Side-chain requirements of an antibody Fv designed against a DUF952 protein

The target is a DUF952 domain-containing protein from the fungal family Glomeraceae, and the sequence used may represent a single domain. The site combines a loop bearing both hydrophobic and polar residues with a short helix and neighbouring strands.

Target sequence: MYDFKVNFLYKILLTSHELPPLSSLEIPIPLTPLDKKDGFIHLSNSTQVIQTAVRFFGNEDEILVLKISYNQNGIKENVKWEAPPELEERFPHLYGDLLIKHIIDIVQVKRLKKGGDKGFEWPEGWLET

Starting Fv: VH: QVQLVQSGAEVKKPGASVKVSCKASGYTFTSSVINWVRQAPGQGLEWMGEIDIGLGFTYYDEKFQGRVTMTRDTSISTAYMELSRLRSDDTAVYYCARPLSLREPGFLYWGQGTTVTVSS VL: DIQMTQSPSFLSASVGDRVTITCRASQSVRDALAWYQQKPEKAPKRLIYKVSNLDSGVPSRFSGSGSGTEFTLTISSLQPEDFATYYCQQYASAPLTFGQGTKLEIK

Co-folded model of the target and the binder:
Amino acid sequence: MYDFKVNFLYKILLTSHELPPLSSLEIPIPLTPLDKKDGFIHLSNSTQVIQTAVRFFGNEDEILVLKISYNQNGIKENVKWEAPPELEERFPHLYGDLLIKHIIDIVQVKRLKKGGDKGFEWPEGWLET
Amino acid sequence: QVQLVQSGAEVKKPGASVKVSCKASGYTFTSSVINWVRQAPGQGLEWMGEIDIGLGFTYYDEKFQGRVTMTRDTSISTAYMELSRLRSDDTAVYYCARPLSLREPGFLYWGQGTTVTVSS
Amino acid sequence: DIQMTQSPSFLSASVGDRVTITCRASQSVRDALAWYQQKPEKAPKRLIYKVSNLDSGVPSRFSGSGSGTEFTLTISSLQPEDFATYYCQQYASAPLTFGQGTKLEIK
Repeated sequence: MYDFKVNFLYKILLTSHELPPLSSLEIPIPLTPLDKKDGFIHLSNSTQVIQTAVRFFGNEDEILVLKISYNQNGIKENVKWEAPPELEERFPHLYGDLLIKHIIDIVQVKRLKKGGDKGFEWPEGWLET
Repeated sequence: QVQLVQSGAEVKKPGASVKVSCKASGYTFTSSVINWVRQAPGQGLEWMGEIDIGLGFTYYDEKFQGRVTMTRDTSISTAYMELSRLRSDDTAVYYCARPLSLREPGFLYWGQGTTVTVSS
Repeated sequence: DIQMTQSPSFLSASVGDRVTITCRASQSVRDALAWYQQKPEKAPKRLIYKVSNLDSGVPSRFSGSGSGTEFTLTISSLQPEDFATYYCQQYASAPLTFGQGTKLEIK
């Protein structure tokens, strides 16, 4: 029920994160150190990704953001919507590999000089529910 | 209508370099991954590598690592492949090609090919 | 690296014949496989992607099947314009690799 309106999920990566060849469909995106430690891939919905960027990537001049189709094999059935301790908000955690074939778009976003509610310059209309 | 138009034929001596261009039209150039594939006379197709145009990331087949450089100029919608320290067995037709999307990386669109002849 | 091996390397057939070309991968490519047709002095043309999906404008006499390590391209009733060399290609893992090709000659 909680995910019935979700069409896209997002993953933030450092610009230094090595990506496999984009023409290589079945190759997994390497795990971040945090994902390795926690045993699942931390993802965000369209509003959460903005907050995550501000809270955890505010010192980066640029970040990479992956846009993932939620309603596909290997994603929806492997995502659990879990709340961290002390929070009510649920976040999508992917228990499985994130493959190149799961990614529909990748963008590089720049940090705003003054900061702001969003902290980064998101492409207009790119973040979708 | 998507088009990839490549530069003309080249004749080079061993040890030289060649730079092949691939001009794109009919789509948003920065949203594509351009692949380079070559074909020696009477031989099959050989993938050389890729460049993500928007992000600038490159990935080269290990066979060409250290000799190939793939670049782009987004202001003129053109991708480039440069191969250095040419040998006679680099004689081939060089193609640029792109997939429809990240989720379907098989090459739907191809340039017309650029013949590079390396002879002493 | 994943090696792609096609058979046969050469095939001679008559108009109207059913033609089958096989492609084997040295390890599983799942469904990440395309077929291309190449005519002399032309760039390859993709016929099929994801094993069995025909590209727009490709005649229905072409079909693809298989999974994992073994794949087949079939032409159900050969036409004169089908004279060409055919290649399979895997896109499961870099480096992307092609089969060595099957040259189809029309009698």

The loop includes Pro21 to Ile27, the helix carries Lys101, and the strands supply Leu64, Ile104 and Ile106. Antibody residues are labelled VH or VL and numbered sequentially along each chain; unlabelled residues belong to the target. All structures and outcomes are computed rather than measured, and real binding may differ. Each candidate is built from, and compared with, the best design so far, called the reference.

1. VH V33T/R103I replaces a valine resting on Leu22 and an arginine that hydrogen-bonds to Gln72 and the Lys101 backbone while lying against Ile103 and Ile104. The variant is predicted to bind more weakly than the starting Fv, which remains the reference. It cannot be placed reliably on the target, so contacts cannot explain the loss.

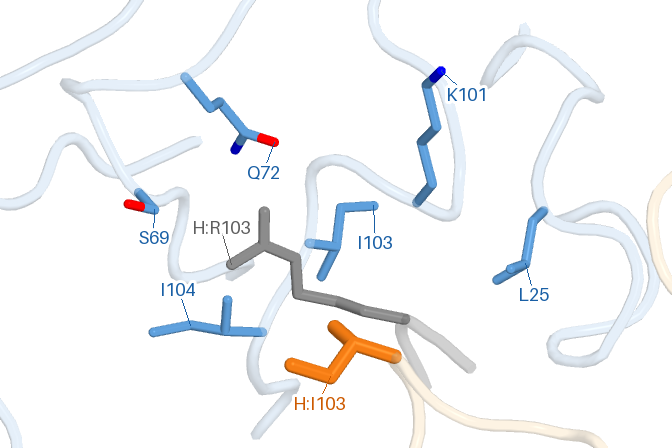
VH R103I is shown near Gln72, Lys101, Ile103 and Ile104, with the old side chain gray, the new one orange and target residues blue. Throughout, dashed lines are the polar contacts of just the one model drawn; the text counts only contacts that most of the models share.

2. VH F57R changes a CDR-H2 phenylalanine that touches Leu19 and Leu64. In the model, this candidate looks like a better binder, and it becomes the reference. The arginine retains Leu19 and hydrogen-bonds to the backbone of Thr15 and His17, suggesting that a polar group suits this stretch of accessible backbone better than a hydrophobic ring.

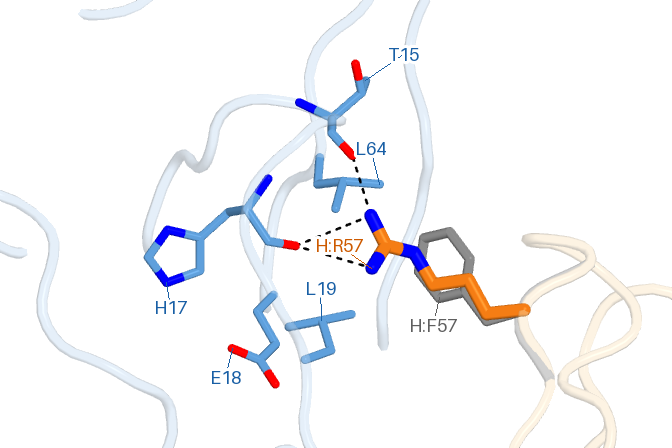
VH F57R is shown with Thr15, His17, Leu19 and Leu64.

3. VH R57W/R103Q exchanges that new arginine along with the CDR-H3 arginine bonded to Gln72 and Lys101. The model indicates that the pair weakens the interface, and the reference stands. Tryptophan touches Leu19 and Leu64 without bonding to the backbone, while glutamine keeps Lys101 but loses Gln72. The tryptophan resembles the original phenylalanine and probably shares its disadvantage.

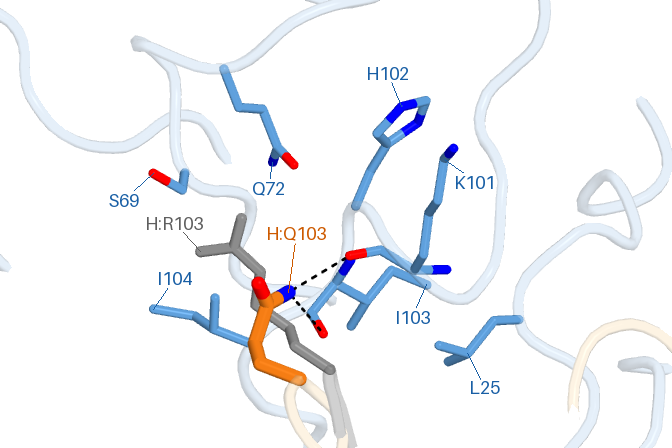
VH R103Q is shown with Gln72, Lys101 and Ile104.

4. VH L55Y/VL A94Y alters a CDR-H2 leucine lying against Leu64 and Ile106, and a CDR-L3 alanine that touches Pro21 and bonds through its backbone to Ser24. The prediction is severely impaired binding, and neither mutation is kept. No dependable arrangement of the complex emerges. One or both positions may lack room for tyrosine, but this is conjecture.

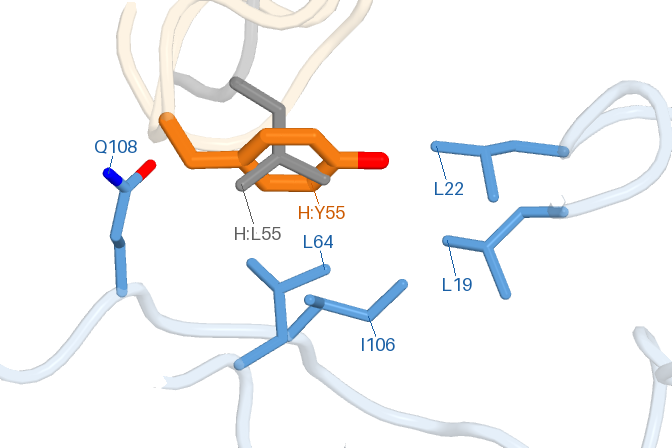
VH L55Y is shown with Leu64, Ile106 and Gln108.

5. VH R57L/VL R30S removes the arginine bonded to Thr15 and His17 and a CDR-L1 arginine that forms a salt bridge with Glu26. The resulting Fv is expected to grip less firmly than the reference and is set aside. Leucine only grazes Leu19, and serine touches Glu26 without pairing charges. Either loss of polar contact could contribute.

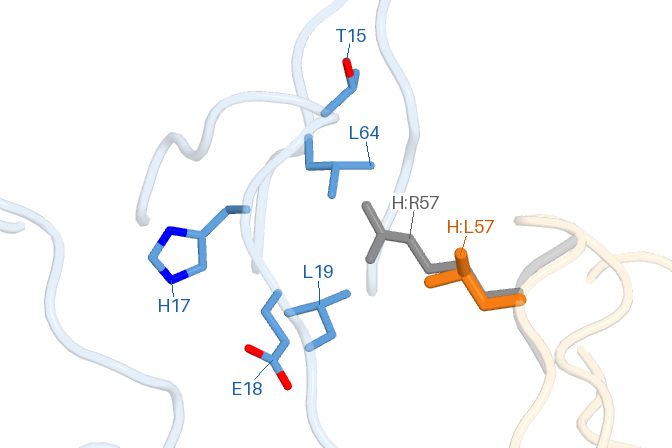
VH R57L is shown with Thr15, His17 and Leu19.

6. VH D52F/R103Q replaces a CDR-H2 aspartate touching Leu22 and the arginine that reaches Gln72 and Lys101. The variant is predicted to bind more tightly than the reference, and both mutations are carried forward. Phenylalanine spans Leu22 and Ile106, while glutamine preserves the Lys101 backbone bond. Exchanging a charge for a ring beside hydrophobic residues plausibly drives the gain, although that mutation is not tested alone.

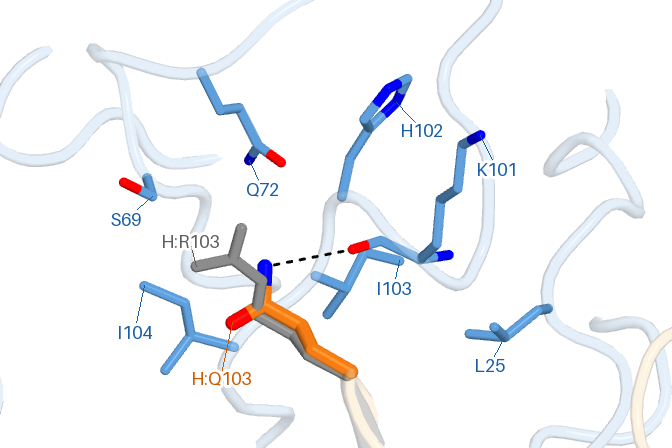
VH R103Q is shown with Gln72, Lys101, Ile103 and Ile104.

7. VH P99L/L102F changes, within CDR-H3, a proline without persistent target contact and a leucine touching Leu22, Ile103, Asp105 and Ile106. As modelled, the candidate looks like a better binder and becomes the reference. The new leucine brushes Leu22, and the phenylalanine reaches Ile100 while retaining Leu22, Ile103 and Ile106. The VH Gly54 backbone also gains a bond to Gln108. Fuller coverage of the hydrophobic patch is a likely reason.

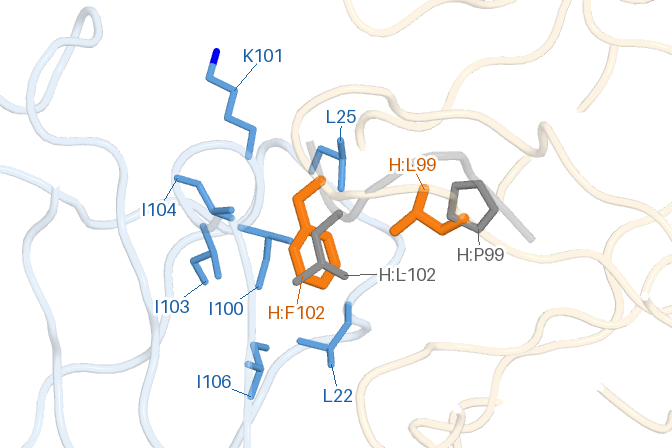
VH P99L/L102F is shown with Leu22, Ile100, Ile103 and Ile106.

8. VH N35W/F52V substitutes a CDR-H1 asparagine bonded to Ser23 and the phenylalanine now covering Leu19, Leu22, Leu64 and Ile106. According to the model, the pair weakens the interface, so the reference is unchanged. Tryptophan still bonds to Ser23, but valine reaches only Leu22. Reduced hydrophobic coverage seems the simplest explanation, though the tryptophan's bulk may also matter.

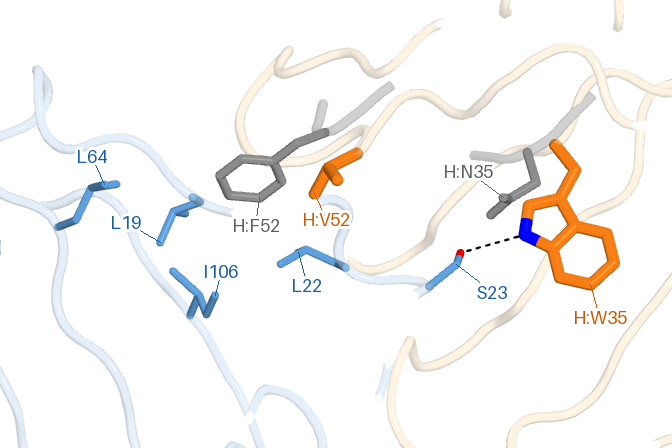
VH N35W/F52V is shown with Leu19, Leu22, Ser23, Leu64 and Ile106.

9. VH S31T/F102L alters a CDR-H1 serine that skims Asp105 and Ile106, and the phenylalanine extending to Ile100. The computed result is impaired binding, and the pair is dropped. Threonine makes only marginal contact with Asp105, and leucine lacks the ring's contacts with Leu22 and Ile100. Together with candidate 7, this suggests that the patch prefers the larger side chain.

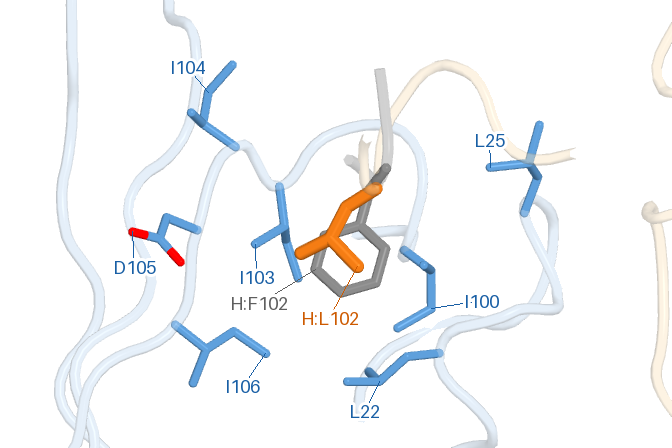
VH F102L is shown with Leu22, Ile100, Ile103 and Ile106.

10. VH N35L/Q103S replaces the asparagine bonded to Ser23 and the glutamine that bonds to the Lys101 backbone and rests on Ile104. This yields an Fv predicted to hold the target less firmly, and the reference stays. Both new side chains make only glancing contacts and lose those hydrogen bonds. Leucine has no polar group to offer, and serine is probably too short.

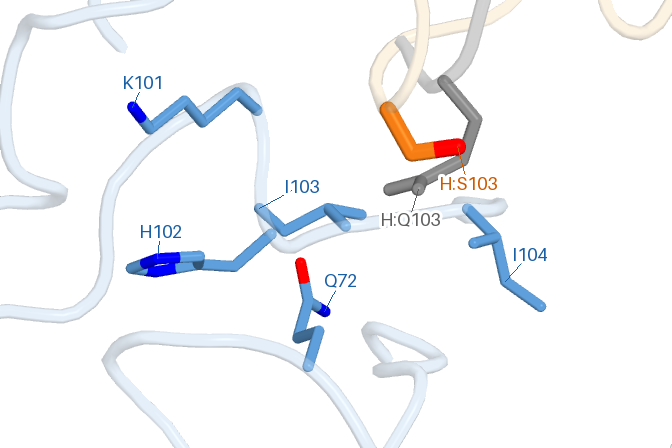
VH Q103S is shown with Lys101, Ile103 and Ile104.

11. VH G54L/VL R30S changes the CDR-H2 glycine whose backbone bonds to Gln108 and the arginine paired with Glu26. The variant is computed to bind more tightly than the reference and takes its place. Leucine lies along Ile106, Val107 and Gln108, while serine remains against Glu26. The added packing on the strand appears to outweigh any cost of losing the salt bridge.

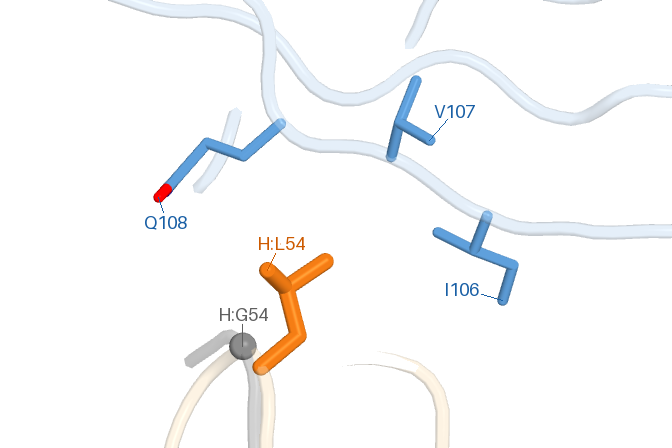
VH G54L is shown with Ile106, Val107 and Gln108.

12. VH L54D/Q103N exchanges that strand-facing leucine and the glutamine, now bonded to the backbone of Lys101 and Ile103. In the prediction, the candidate looks like a worse binder, and it is not retained. Aspartate scarcely reaches Ile106, and asparagine touches Lys101 without the hydrogen bonds. A charge probably suits this hydrophobic surface poorly, and the shorter amide may lack the necessary reach.

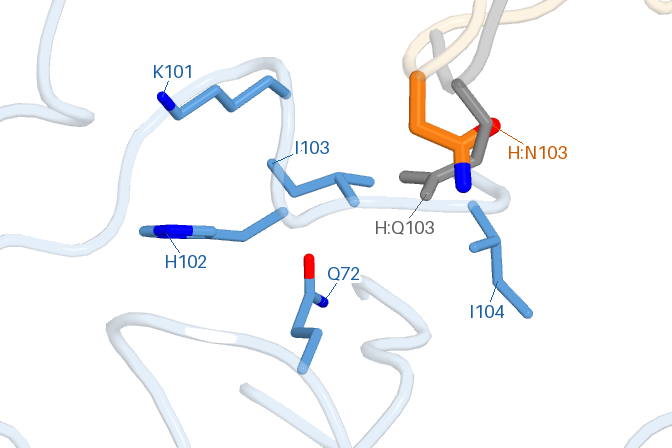
VH Q103N is shown with Lys101, Ile103 and Ile104.

13. VH F52L/R57G replaces the ring lying on Leu19, Leu22 and Ile106 and the arginine bonded to Thr15 and His17. The model indicates a greatly weakened interface, and the reference stands. Leucine retains only Leu22, and glycine makes no lasting contact. The lost coverage echoes candidate 8, and glycine may additionally loosen CDR-H2.

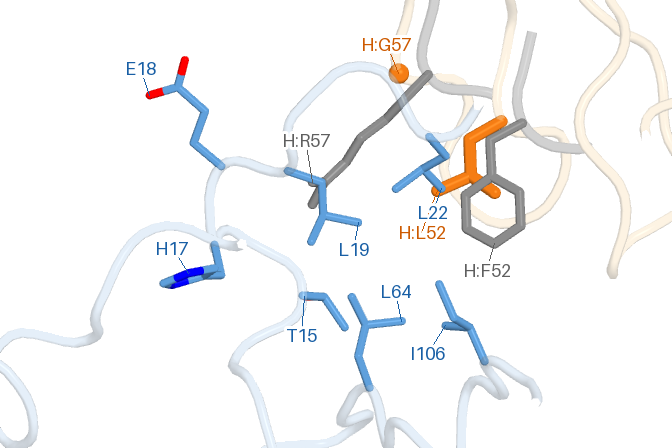
VH F52L/R57G is shown with Thr15, His17, Leu19, Leu22 and Ile106.

14. VH L54I/R57S alters the leucine on Ile106, Val107 and Gln108, together with the same backbone-bonded arginine. The prediction is essentially unaltered binding, so the reference is kept. Isoleucine preserves the strand contacts, serine has no stable partner, and VH Leu55 gains contact with Thr15. The arginine's bonds thus seem dispensable here, either because a small polar residue suffices or because other changes compensate.

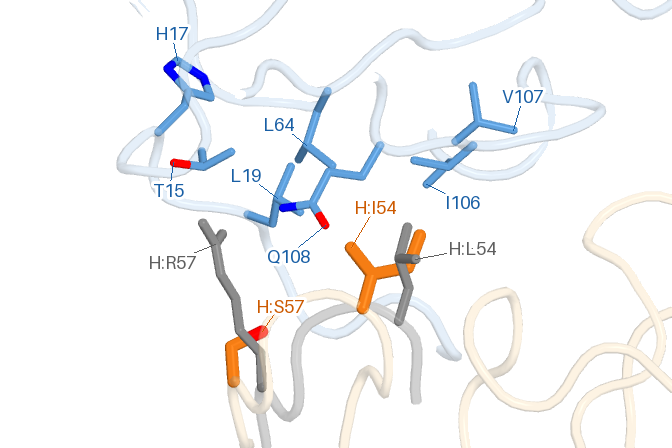
VH L54I/R57S is shown with Thr15, His17, Ile106, Val107 and Gln108.

15. VL D55S/Y91N changes a CDR-L2 aspartate without sustained target contact and a CDR-L3 tyrosine that meets Leu25 through packing and a backbone-to-backbone bond. The resulting Fv is expected to grip more firmly and becomes the reference. Asparagine preserves the Leu25 interactions and adds a hydrogen bond to the Ser23 backbone. That bond may explain the gain, although the serine, which makes no consistent contact, could act indirectly.

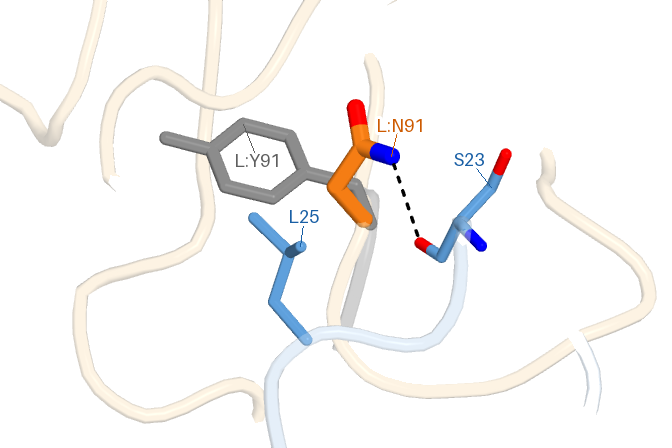
VL Y91N is shown with Ser23 and Leu25.

16. VH N35Q/P105L substitutes the asparagine bonded to Ser23 and a CDR-H3 proline resting on Leu25. The variant is predicted to bind far more weakly than the reference and is discarded. Glutamine only brushes Ser23. Leucine still meets Leu25, but VH Phe102 loses Leu25 and Ile100, and VH Gln103 loses its bond to Ile103. The proline may hold CDR-H3 in shape, and the longer amide may fit Ser23 poorly.

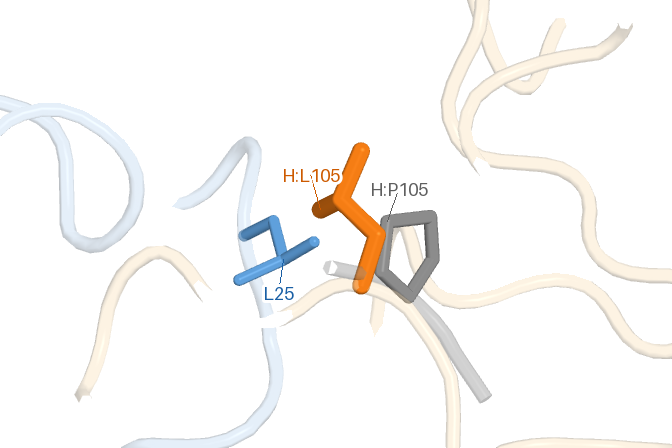
VH P105L is shown with Leu25.

17. VH R57F/VL N91Y replaces the arginine contacting Thr15, His17 and Leu19 and the asparagine contacting Ser23 and Leu25. The modelled outcome is impaired binding, and neither mutation is adopted. The rings keep Leu19 and Leu25, respectively, but the side-chain bonds to the target backbone disappear. This agrees with candidates 2 and 15 in suggesting that polar residues suit both positions.

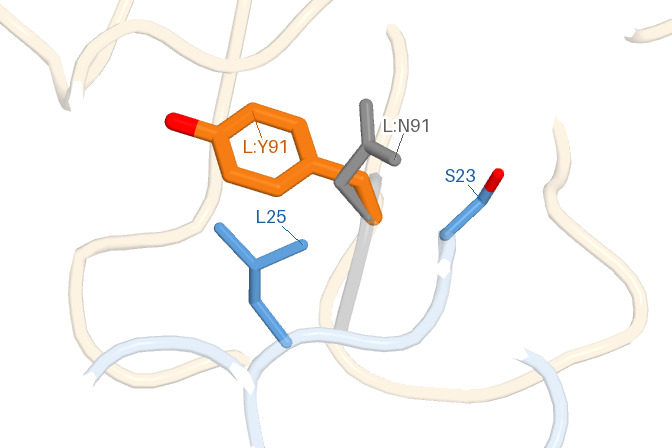
VL N91Y is shown with Ser23 and Leu25.

The best design overall is candidate 15, which carries VH D52F/G54L/F57R/P99L/L102F/R103Q and VL R30S/D55S/Y91N. Its interface is modelled with confidence, and it is predicted to bind far better than the starting Fv.

Final Fv: VH: QVQLVQSGAEVKKPGASVKVSCKASGYTFTSSVINWVRQAPGQGLEWMGEIFILLGRTYYDEKFQGRVTMTRDTSISTAYMELSRLRSDDTAVYYCARLLSFQEPGFLYWGQGTTVTVSS VL: DIQMTQSPSFLSASVGDRVTITCRASQSVSDALAWYQQKPEKAPKRLIYKVSNLSSGVPSRFSGSGSGTEFTLTISSLQPEDFATYYCQQNASAPLTFGQGTKLEIK

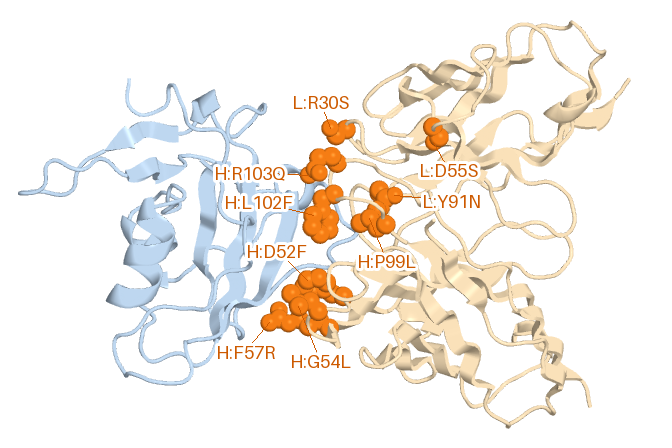
The final complex is shown with the target pale blue, the Fv pale orange and the side chains that differ from the start as orange spheres.

The predictions favor broad hydrophobic coverage of Leu22, Ile100, Ile103 and Ile106, supplied by phenylalanine at VH 52 and VH 102 and extended along the strand by leucine or isoleucine at VH 54. Around this patch they favor polar side chains of suitable length: asparagine at VH 35 and VL 91 for Ser23, and glutamine at VH 103 for the Lys101 backbone. Arginine suits VH 57, although serine is tolerated there alongside VH L54I. VH Glu50 also bonds to Leu22 and Ser23 in both the starting and final designs, but its importance is untested, whereas the salt bridge to Glu26 appears expendable.

Because nearly all mutations come in pairs, these individual preferences remain inferences. With that reservation, the predictions argue against smaller aliphatic residues at VH 52 and VH 102, a negative charge at VH 54, hydrophobic residues at VH 57 and short side chains at VH 103. The largest predicted losses accompany tyrosines at both VH 55 and VL 94, glycine at VH 57 combined with loss of the VH 52 ring, and joint replacement of VH Asn35 and VH Pro105.